Mutating an antibody Fv against a Rhizobium pentapeptide repeat protein

The target is a pentapeptide MXKDX repeat protein from an unclassified Rhizobium, and the sequence used may be one domain of it. The site is mostly helical, with adjoining loops, and mixes methionines with charged side chains. The binder is an antibody Fv with a heavy chain (HC) and a light chain (LC), each numbered sequentially. Every structure and every effect on binding here is predicted by computation, and none is measured.

Target sequence: MLKFTLAAAFLASAFAVHVYAQEKMLKCDEPTVMQMSADADAMTDASKKAEAMKEMNLAKEAFKTQMVDECMMHMENARKTMGKS

Starting design: VH: QVQLQESGPGLVKPSETLSLTCTVSGGSISSDRNFWGWIRQPPGKGLEWIGSIFNGERTFYNPSLKSRVTISVDTSKNQFSLKMNSMTAADTAVYYCARREPPSLDSSGKRFRPTKDYWGQGTLVTVSS VL: QSALTQPPSVSGAPGQRVAISCTGSSANPVLSSAVHWYQQLPRTAPKLLIYGSSNRPSGVPDRFSGSQSGTSASLVITGLQPEDEADYFCQSYDSSTFSYVFGTGTKVTVL

A model of the two together, with the target as the first chain:
């Protein structure tokens, strides 16, 4: 119980910092889109969560239709929203 | 309606720096969902993307031009600009500024709004000694 | 450079069908993003004709259609009209370099 709780907290904290702190150009690909959708869904601020989820839904639509530039734009908007939390 | 207009010198000497400005009217350049870009077309030839700025912050450049291009924004004047160093005769072209509006949902969250595209009229820049 | 490949020209009589191909370069033959199409009438700025592979903006006649597969995209003009005489450019996005890429351009001539 204690080991699992500590390990989960470490992984979540390190993962979230790694994703945001990199400030690299986001690539519109399946792993990145899925991870950012999960990050948006995990937000605790209700209004920022709603905004980030809206942008990630648009990013997923663009990804499925191969509109990669629109996908990237929506992911950038979501990251900006999540990075300000 | 959004309108874009290029301004700047029509003649540049070799090795000098080109400086062009795009003035935006009927909309705000500081929108967080827009690419603002520069494209050029040598006479009788095809279109070449030079670079873009997204959200007034993040710039993207054509890799073949990146070493000599800078795109910047002046939000107080509702303008974005192109500087291109070390001009040569091969840089003679019509220069366009352009805006792509991404698809989005409307305020009700239900209607998919399609991509729109806006271009300036273009300005001929000749590089001649 | 990784410009998208188009035929230099195509021609047809009024009322005929013409098709313009747009393919990835020999180094990158797979199209990784949806292809947009621009029409450029003489002495004018390009105008968005097709976006997202097959969608027409408002005001574009339905005789223009687009399609895309993993290696190529196509613009088809049916019922060719004299006013369709223009240059046509495809455009896509290279996610590996985060850059827009135009096709080499196709001149459509109406005979």
């Amino acid at each position: 119980m204690l080991k699992f709780t500590l390990a989960a907290a470490f992984l979540a904290s390190a993962f979230a910092v790694h994703v945001y702190a990199q400030e690299k150009m986001l690539k519109c690909d399946e792993p990145t889109v899925m991870q950012m959708s999960a990050d948006a869904d995990a937000m605790t601020d209700a209004s920022k969560k709603a905004e980030a989820m809206k942008e990630m839904n648009l990013a997923k639509e663009a990804f499925k239709t191969q509109m990669v530039d629109e996908c990237m734009m929506h992911m950038e908007n979501a990251r900006k929203t999540m990075g300000k939390s | 309606q959004v309108q874009l207009q290029e301004s700047g010198p029509g003649l540049v000497k070799p090795s000098e720096t080109l400086s062009l400005t795009c003035t935006v009217s009927g909309g705000s350049i500081s929108s967080d969902r827009n690419f603002w870009g520069w494209i050029r077309q040598p006479p009788g030839k095809g279109l070449e993307w030079i670079g873009s700025i997204f959200n007034g912050e993040r710039t993207f450049y054509n890799p073949s031009l990146k070493s000599r291009v800078t795109i910047s924004v002046d939000t107080s004047k509702n303008q974005f600009s192109l500087k291109m160093n070390s001009m040569t005769a091969a840089d003679t072209a019509v220069y366009y500024c352009a805006r792509r509006e991404p698809p989005s949902l409307d305020s009700s969250g239900k209607r998919f709004r399609p991509t729109k595209d806006y271009w300036g009229q273009g300005t001929l820049v000749t590089v001649s000694s | 450079q990784s410009a998208l490949t188009q035929p230099p020209s195509v021609s047809g009589a009024p009322g005929q069908r013409v098709a313009i191909s747009c393919t990835g370069s020999s180094a990158n033959p797979v199209l990784s993003s949806a292809v947009h199409w621009y029409q450029q009438l003489p002495r004018t700025a390009p105008k968005l004709l097709i976006y997202g592979s097959s969608n027409r903006p408002s005001g574009v006649p339905d005789r223009f259609s687009g399609s895309q597969s993993g290696t190529s995209a196509s613009l088809v003009i049916t019922g060719l009209q004299p006013e369709d005489e223009a240059d046509y450019f495809c455009q896509s996005y290279d996610s590996s370099t985060f850059s827009y890429v135009f096709g080499t351009g196709t001149k459509v001539t109406v005979l």

Each trial is compared with the parent sequence, meaning the best design so far. Initially this is the starting design.

Trial 1 is LC p.Ser33Gly, and its predicted effect on binding is unfavorable. In the parent sequence, this CDR-L1 serine hydrogen bonds to the backbone of target Gln66 and rests against Val68. The variant cannot be placed reliably on the target. Glycine has no side chain and loosens the backbone, either of which may weaken the loop's hold. The mutation is dropped.

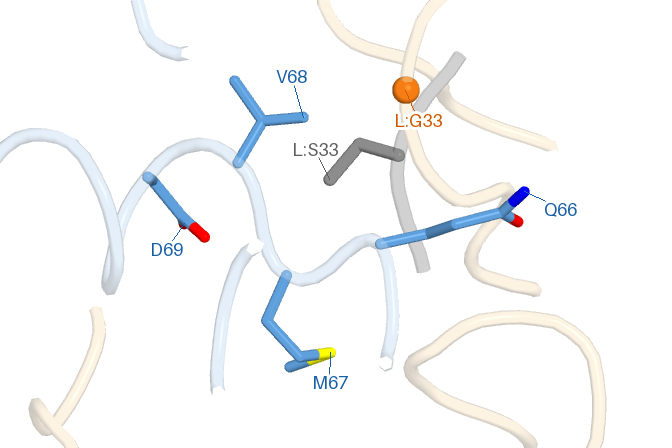
LC p.Ser33Gly near target Gln66, Met67, Val68 and Asp69, with the old side chain in gray, the new in orange and target residues in blue. In every panel, a dashed line is a polar contact in that particular model; the text follows the consensus of the predictions, so the two can differ.

Trial 2 combines HC p.Leu105Tyr and LC p.Tyr100Asn, and the variant is predicted to bind worse. HC Leu105 in CDR-H3 makes a hydrophobic contact with target Leu58, while LC Tyr100 in CDR-L3 lies against target Asp69 and hydrogen bonds to it. Tyrosine may be too bulky for the first role and asparagine too short for the second. No dependable model of the complex emerges, and the two effects cannot be separated. Neither is kept.

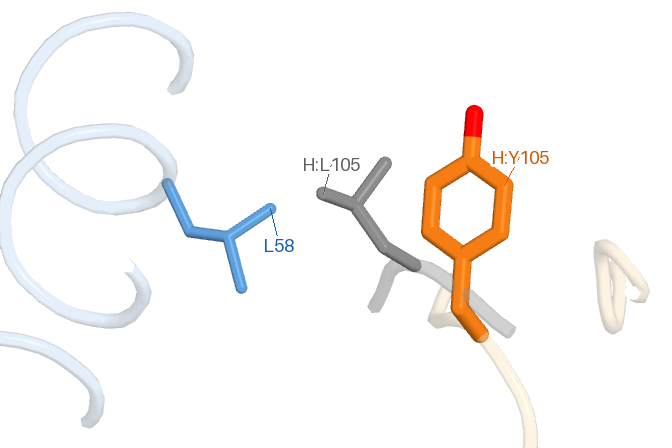
HC p.Leu105Tyr beside target Leu58, with the variant laid onto the parent's pose.

Trial 3, HC p.Arg58Lys with HC p.Arg100Gln, is predicted to underperform the parent sequence by a wide margin. HC Arg58 in CDR-H2 forms a salt bridge with target Glu76, and HC Arg100 in CDR-H3 forms one with target Asp69. Lysine keeps the charge but lacks the branched guanidinium group, and glutamine is neutral. Disturbing both ion pairs is a plausible cause, although the variant's placement is too uncertain to confirm it. Both are discarded.

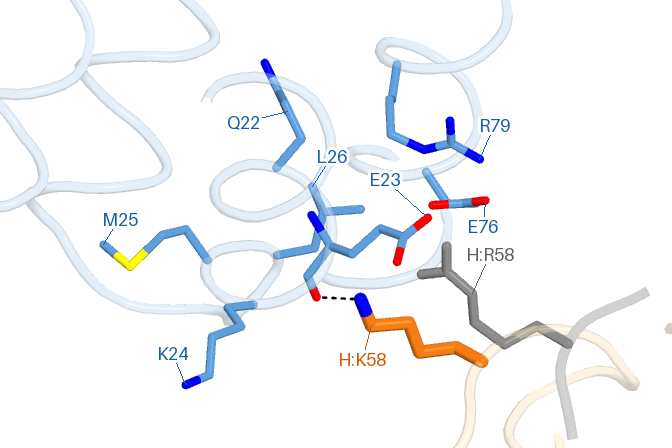
HC p.Arg58Lys with nearby target residues, including Met25, Glu76 and Arg79.

Trial 4 introduces HC p.Ser104Arg, and the computed verdict is destabilizing for binding. The CDR-H3 serine only grazes target Leu58. A long, charged side chain may be awkward beside that leucine, but the variant gives no trustworthy pose in which to check. The serine stays.

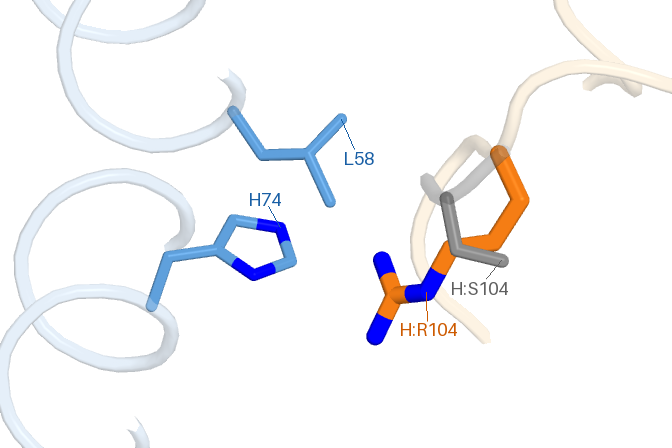
HC p.Ser104Arg near target Leu58 and His74, with the variant laid onto the parent's pose.

With LC p.Ala34Glu and LC p.Tyr51Ser in place for trial 5, the target is predicted to be engaged far worse. LC Ala34 in CDR-L1 shares a backbone-to-backbone hydrogen bond with target Gln66 and touches Met67, which the framework residue LC Tyr51 also brushes. Such a close approach probably leaves little room for a charged glutamate, though losing the tyrosine ring could matter too. The variant has no well-defined position on the target, and neither mutation is retained.

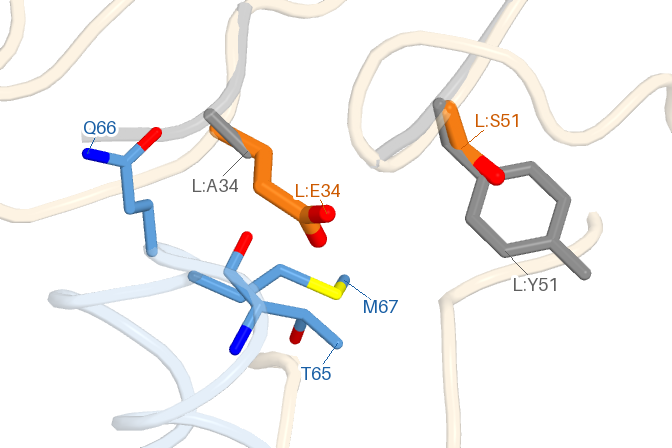
LC p.Ala34Glu and LC p.Tyr51Ser near target Thr65, Gln66 and Met67, with the variant laid onto the parent's pose.

Trial 6 pairs HC p.Arg111Pro with LC p.Tyr93Phe, and the predicted effect is strongly favorable. HC Arg111 in CDR-H3 has no lasting contact with the target, whereas proline settles against target Glu61 and may also stiffen the loop. In CDR-L3, LC Phe93 covers target Val68, Asp69 and Met72 just as tyrosine does, so the hydroxyl appears dispensable. Elsewhere, LC His36 gains a contact with target Met67, while HC Pro103 loses its backbone hydrogen bond to target His74 and LC Phe98 loses touch with target Lys27. Neither mutation can be credited alone. Both enter the parent sequence.

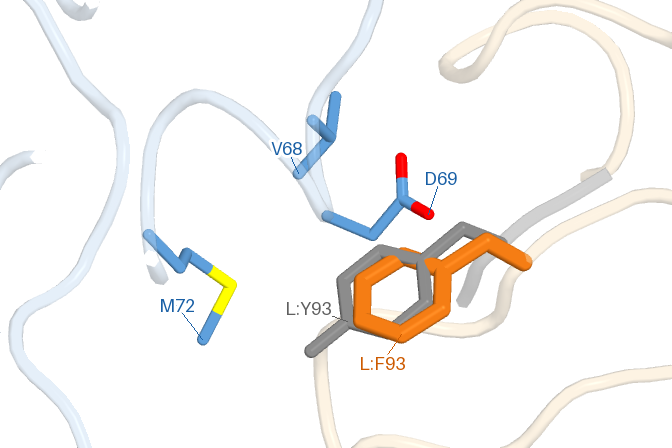
LC p.Tyr93Phe with target Val68, Asp69 and Met72.

Trial 7 is LC p.Ser32Gly, and this variant is expected to bind about the same. Either residue at this CDR-L1 position only skims target Gln66 and Val68, which suggests that the side chain contributes little. HC Phe54 loses its contact with target Glu76 at no evident cost. The parent sequence is unchanged.

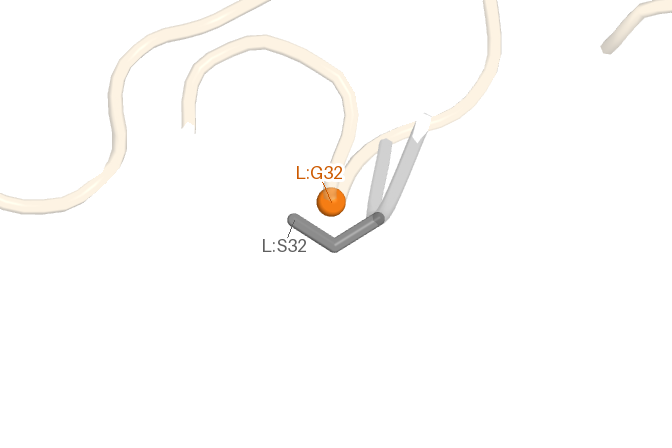
LC p.Ser32Gly, with no target residue close enough to be drawn.

In trial 8, HC p.Phe60Tyr with HC p.Pro103Gln underperforms the parent sequence in the prediction. HC position 60 in CDR-H2 touches target Met25 with either ring. In CDR-H3, HC Gln103 keeps proline's contact with target Glu70 and adds a backbone hydrogen bond to it. However, the binder shifts: HC Phe54 trades target Met73 and Glu76 for Met72, and LC Ser33 loses its bond to target Gln66. New contacts from HC Arg33 and Phe35 apparently do not compensate. Which mutation drives the shift is unresolved, and both are dropped.

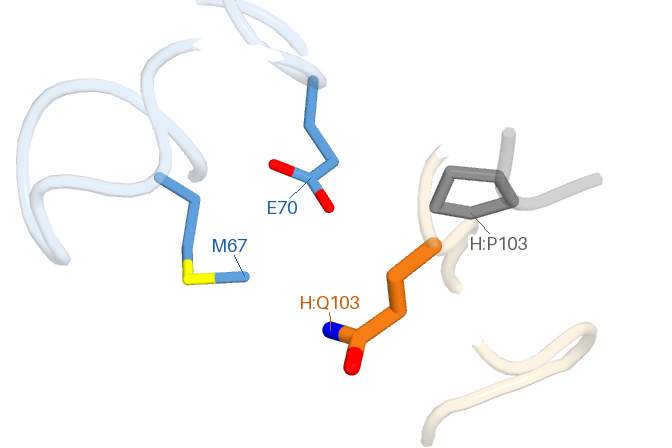
HC p.Pro103Gln near target Met67 and Glu70, with the parent laid onto the new pose.

Trial 9 makes the changes LC p.Leu31Lys and LC p.Phe93Glu, and the computed verdict is strongly destabilizing. LC position 31 in CDR-L1 has no stable target contact before or after. LC Glu93 hydrogen bonds to the backbone of target Val68 and Asp69, but it gives up the ring's hydrophobic contacts with Val68 and Met72 and brings a negative charge close to Asp69. The binder moves, and LC Ser33 lets go of target Gln66 and Val68. The glutamate is the likelier cause, though it is not tested alone. Neither mutation is kept.

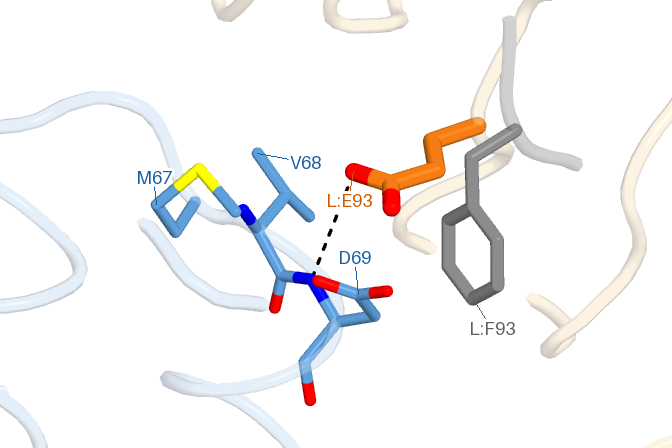
LC p.Phe93Glu near target Met67, Val68 and Asp69, with the parent laid onto the new pose.

With HC p.Arg33Phe in trial 10, the target is predicted to be engaged about as well as by the parent sequence. This CDR-H1 arginine forms salt bridges with target Glu51 and Glu55 but sits near the like charge of Lys54. Phenylalanine instead lies against target Glu70, Met73 and His74. The new packing and the relief from repulsion may roughly offset the lost ion pairs. Arginine stays.

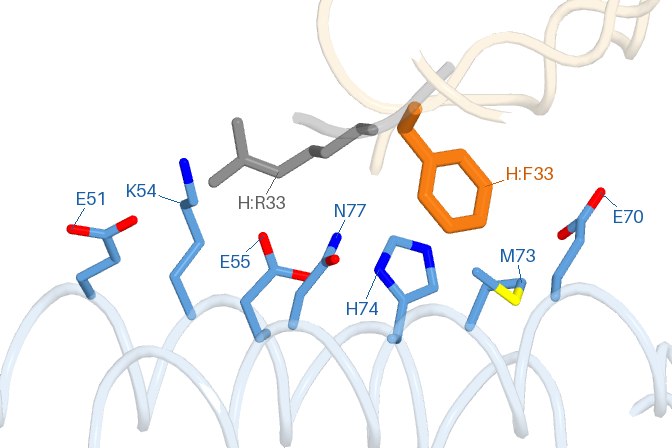
HC p.Arg33Phe with target residues including Glu51, Lys54, Glu55, Glu70, Met73 and His74.

Trial 11 is HC p.Arg58Met, and its predicted effect is unfavorable. In the parent sequence, the arginine touches target Lys24 and pairs with Glu76, despite the nearby positive charge of target Arg79. Methionine holds no persistent contact. The pose shifts, breaking the salt bridge from HC Arg33 to target Glu55 and the hydrogen bond from HC Asn55 to target Asn77. The Glu76 ion pair seems worth more than the repulsion that comes with it. The mutation is dropped.

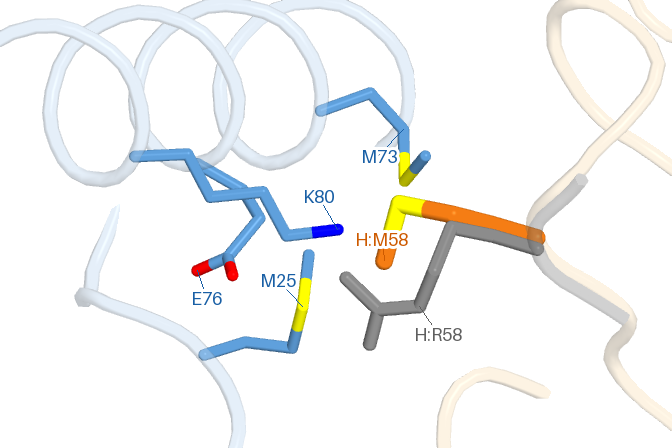
HC p.Arg58Met near target Met25, Met73, Glu76 and Lys80, with the parent laid onto the new pose.

Trial 12 is LC p.Ser33Tyr, and the variant is predicted to bind far worse. A large ring replaces the serine that bonds to the backbone of target Gln66 and touches Val68, and the complex can no longer be modelled with confidence. Together with the glycine result, this suggests that the position needs a small hydrogen-bonding side chain. Serine stays.

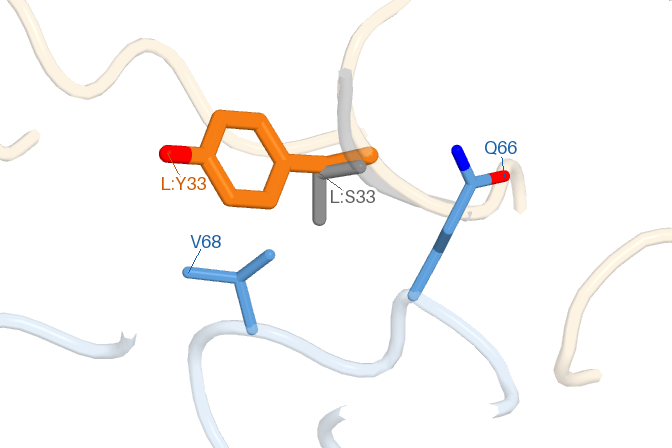
LC p.Ser33Tyr near target Gln66 and Val68, with the variant laid onto the parent's pose.

In trial 13, LC p.Tyr100Val is predicted to fall far short of the parent sequence. Tyrosine both covers target Asp69 and hydrogen bonds to it, while valine makes no consistent target contact. The binder repositions, gaining some packing elsewhere but losing the hydrogen bonds from HC Asn55 to target Asn77 and from LC Ser33 to target Gln66. Tyrosine's reach and hydroxyl probably both matter, which also fits the earlier variant containing asparagine. The mutation is discarded.

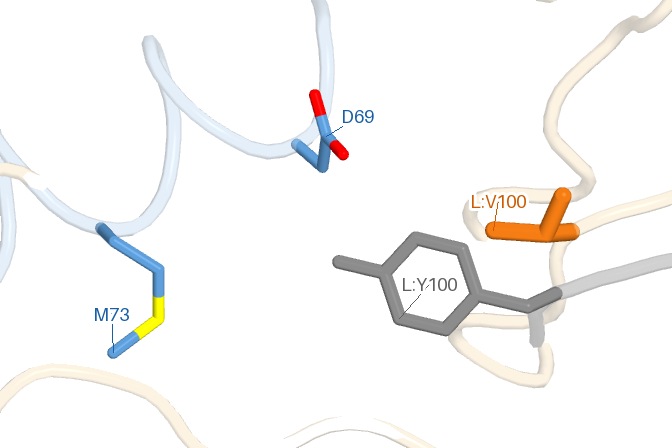
LC p.Tyr100Val with target Asp69 and Met73.

Trial 14 introduces HC p.Arg113Ser, and the computed verdict is neutral for binding. The CDR-H3 arginine forms a salt bridge with target Glu70, while serine stays out of regular contact. The pairing of HC Arg33 with target Glu55 also disappears. The contacts do not explain why these losses cost so little. The parent sequence keeps its arginine.

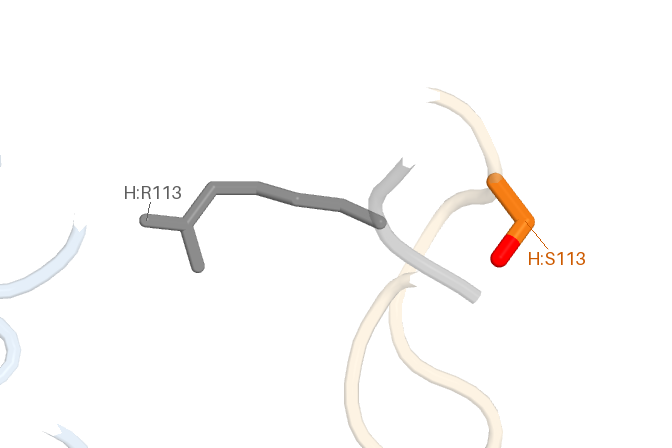
HC p.Arg113Ser, with the parent laid onto the new pose and no target residue close enough to be drawn.

With HC p.Pro103Arg in trial 15, the target is predicted to be engaged better. Proline simply rests against target Glu70. Arginine makes a salt bridge and a backbone hydrogen bond with that residue, and also hydrogen bonds to target Thr65. Elsewhere, HC Phe35 reaches target Asp69, and LC Ser33 adds a bond to the backbone of target Val68. Glutamine at this position also makes the Glu70 backbone bond, in a variant predicted to be weaker, so arginine's charge and reach may be the difference. That comparison is clouded by the second mutation in trial 8. HC Arg103 joins the parent sequence.

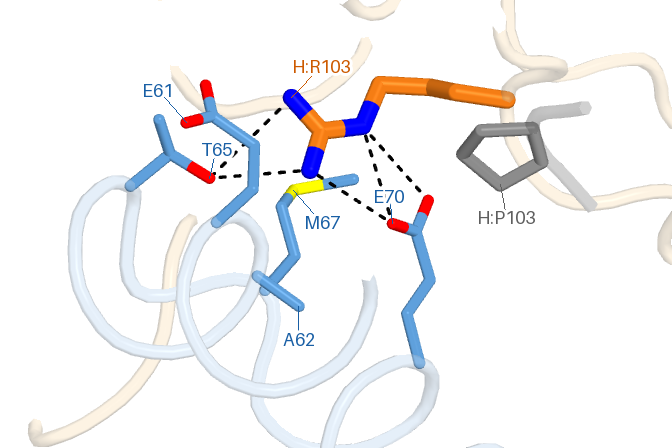
HC p.Pro103Arg near target Glu61, Ala62, Thr65, Met67 and Glu70, with the parent laid onto the new pose.

Trial 16 repeats LC p.Ser32Gly on the new parent sequence, and the predicted effect is neutral. Both residues again make only glancing contact with target Gln66 and Val68, and HC Phe54 slips off target Met25 without apparent penalty. This position seems to tolerate glycine where its neighbor LC Ser33 does not. The mutation is not adopted.

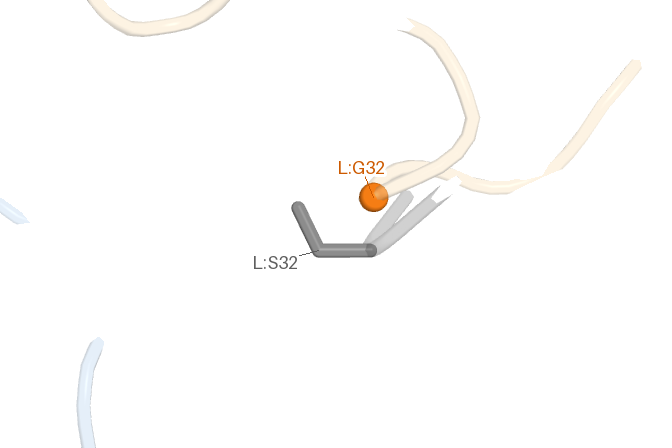
LC p.Ser32Gly, with no target residue near enough to be shown.

Trial 17 is LC p.Phe98Leu, and the variant is expected to bind about the same. The CDR-L3 phenylalanine lies against target Met25, Lys27 and Met72. Leucine gives up Lys27 but keeps both methionines, suggesting that hydrophobic bulk matters more here than an aromatic ring. Phenylalanine stays.

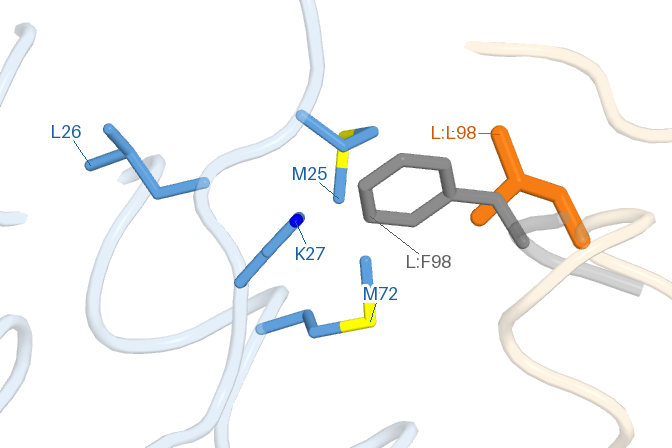
LC p.Phe98Leu with target Met25, Leu26, Lys27 and Met72.

The best design overall is the variant from trial 15, carrying HC p.Pro103Arg, HC p.Arg111Pro and LC p.Tyr93Phe. It is predicted to bind far better than the starting design, with moderate confidence in the modelled interface.

Final design: VH: QVQLQESGPGLVKPSETLSLTCTVSGGSISSDRNFWGWIRQPPGKGLEWIGSIFNGERTFYNPSLKSRVTISVDTSKNQFSLKMNSMTAADTAVYYCARREPRSLDSSGKPFRPTKDYWGQGTLVTVSS VL: QSALTQPPSVSGAPGQRVAISCTGSSANPVLSSAVHWYQQLPRTAPKLLIYGSSNRPSGVPDRFSGSQSGTSASLVITGLQPEDEADYFCQSFDSSTFSYVFGTGTKVTVL

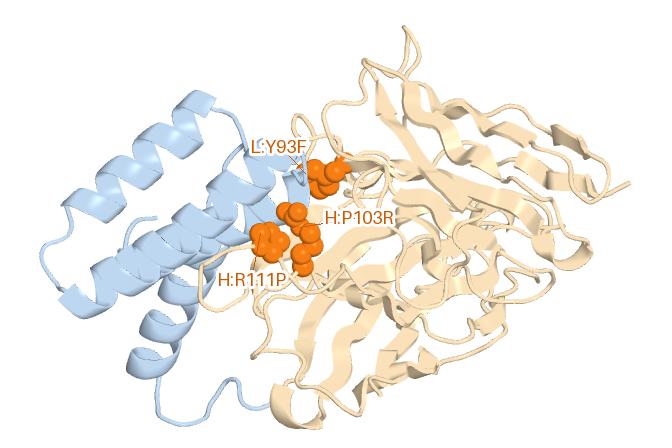
The whole final complex, with the target in pale blue, the binder in pale orange and the side chains that differ from the start as orange spheres.

The predictions favor a binder that meets the target's central acidic residues with long hydrogen-bonding side chains: HC Arg103 for Glu70, HC Arg58 for Glu76, and LC Tyr100 with HC Arg100 for Asp69. Single mutations support the first three, while HC Arg100 is changed only in a pair. Around them, the models place hydrophobic side chains over target Met25, Val68, Met72 and Met73, supplied by HC Phe35, Phe54 and Phe60 and LC Phe93 and Phe98. They also favor small residues along the target backbone at Gln66, with serine at LC 33 and probably alanine at LC 34. HC Pro111 and LC Phe93 are supported as a pair.

The predictions leave some freedom at LC 32, LC 98, HC 33 and HC 113. They argue against glycine or a large ring at LC 33, a shorter side chain at LC 100, loss of the charge at HC 58 and arginine at HC 104. On the evidence of paired mutations, they also disfavor glutamate at LC 34 and at LC 93, where it faces target Asp69.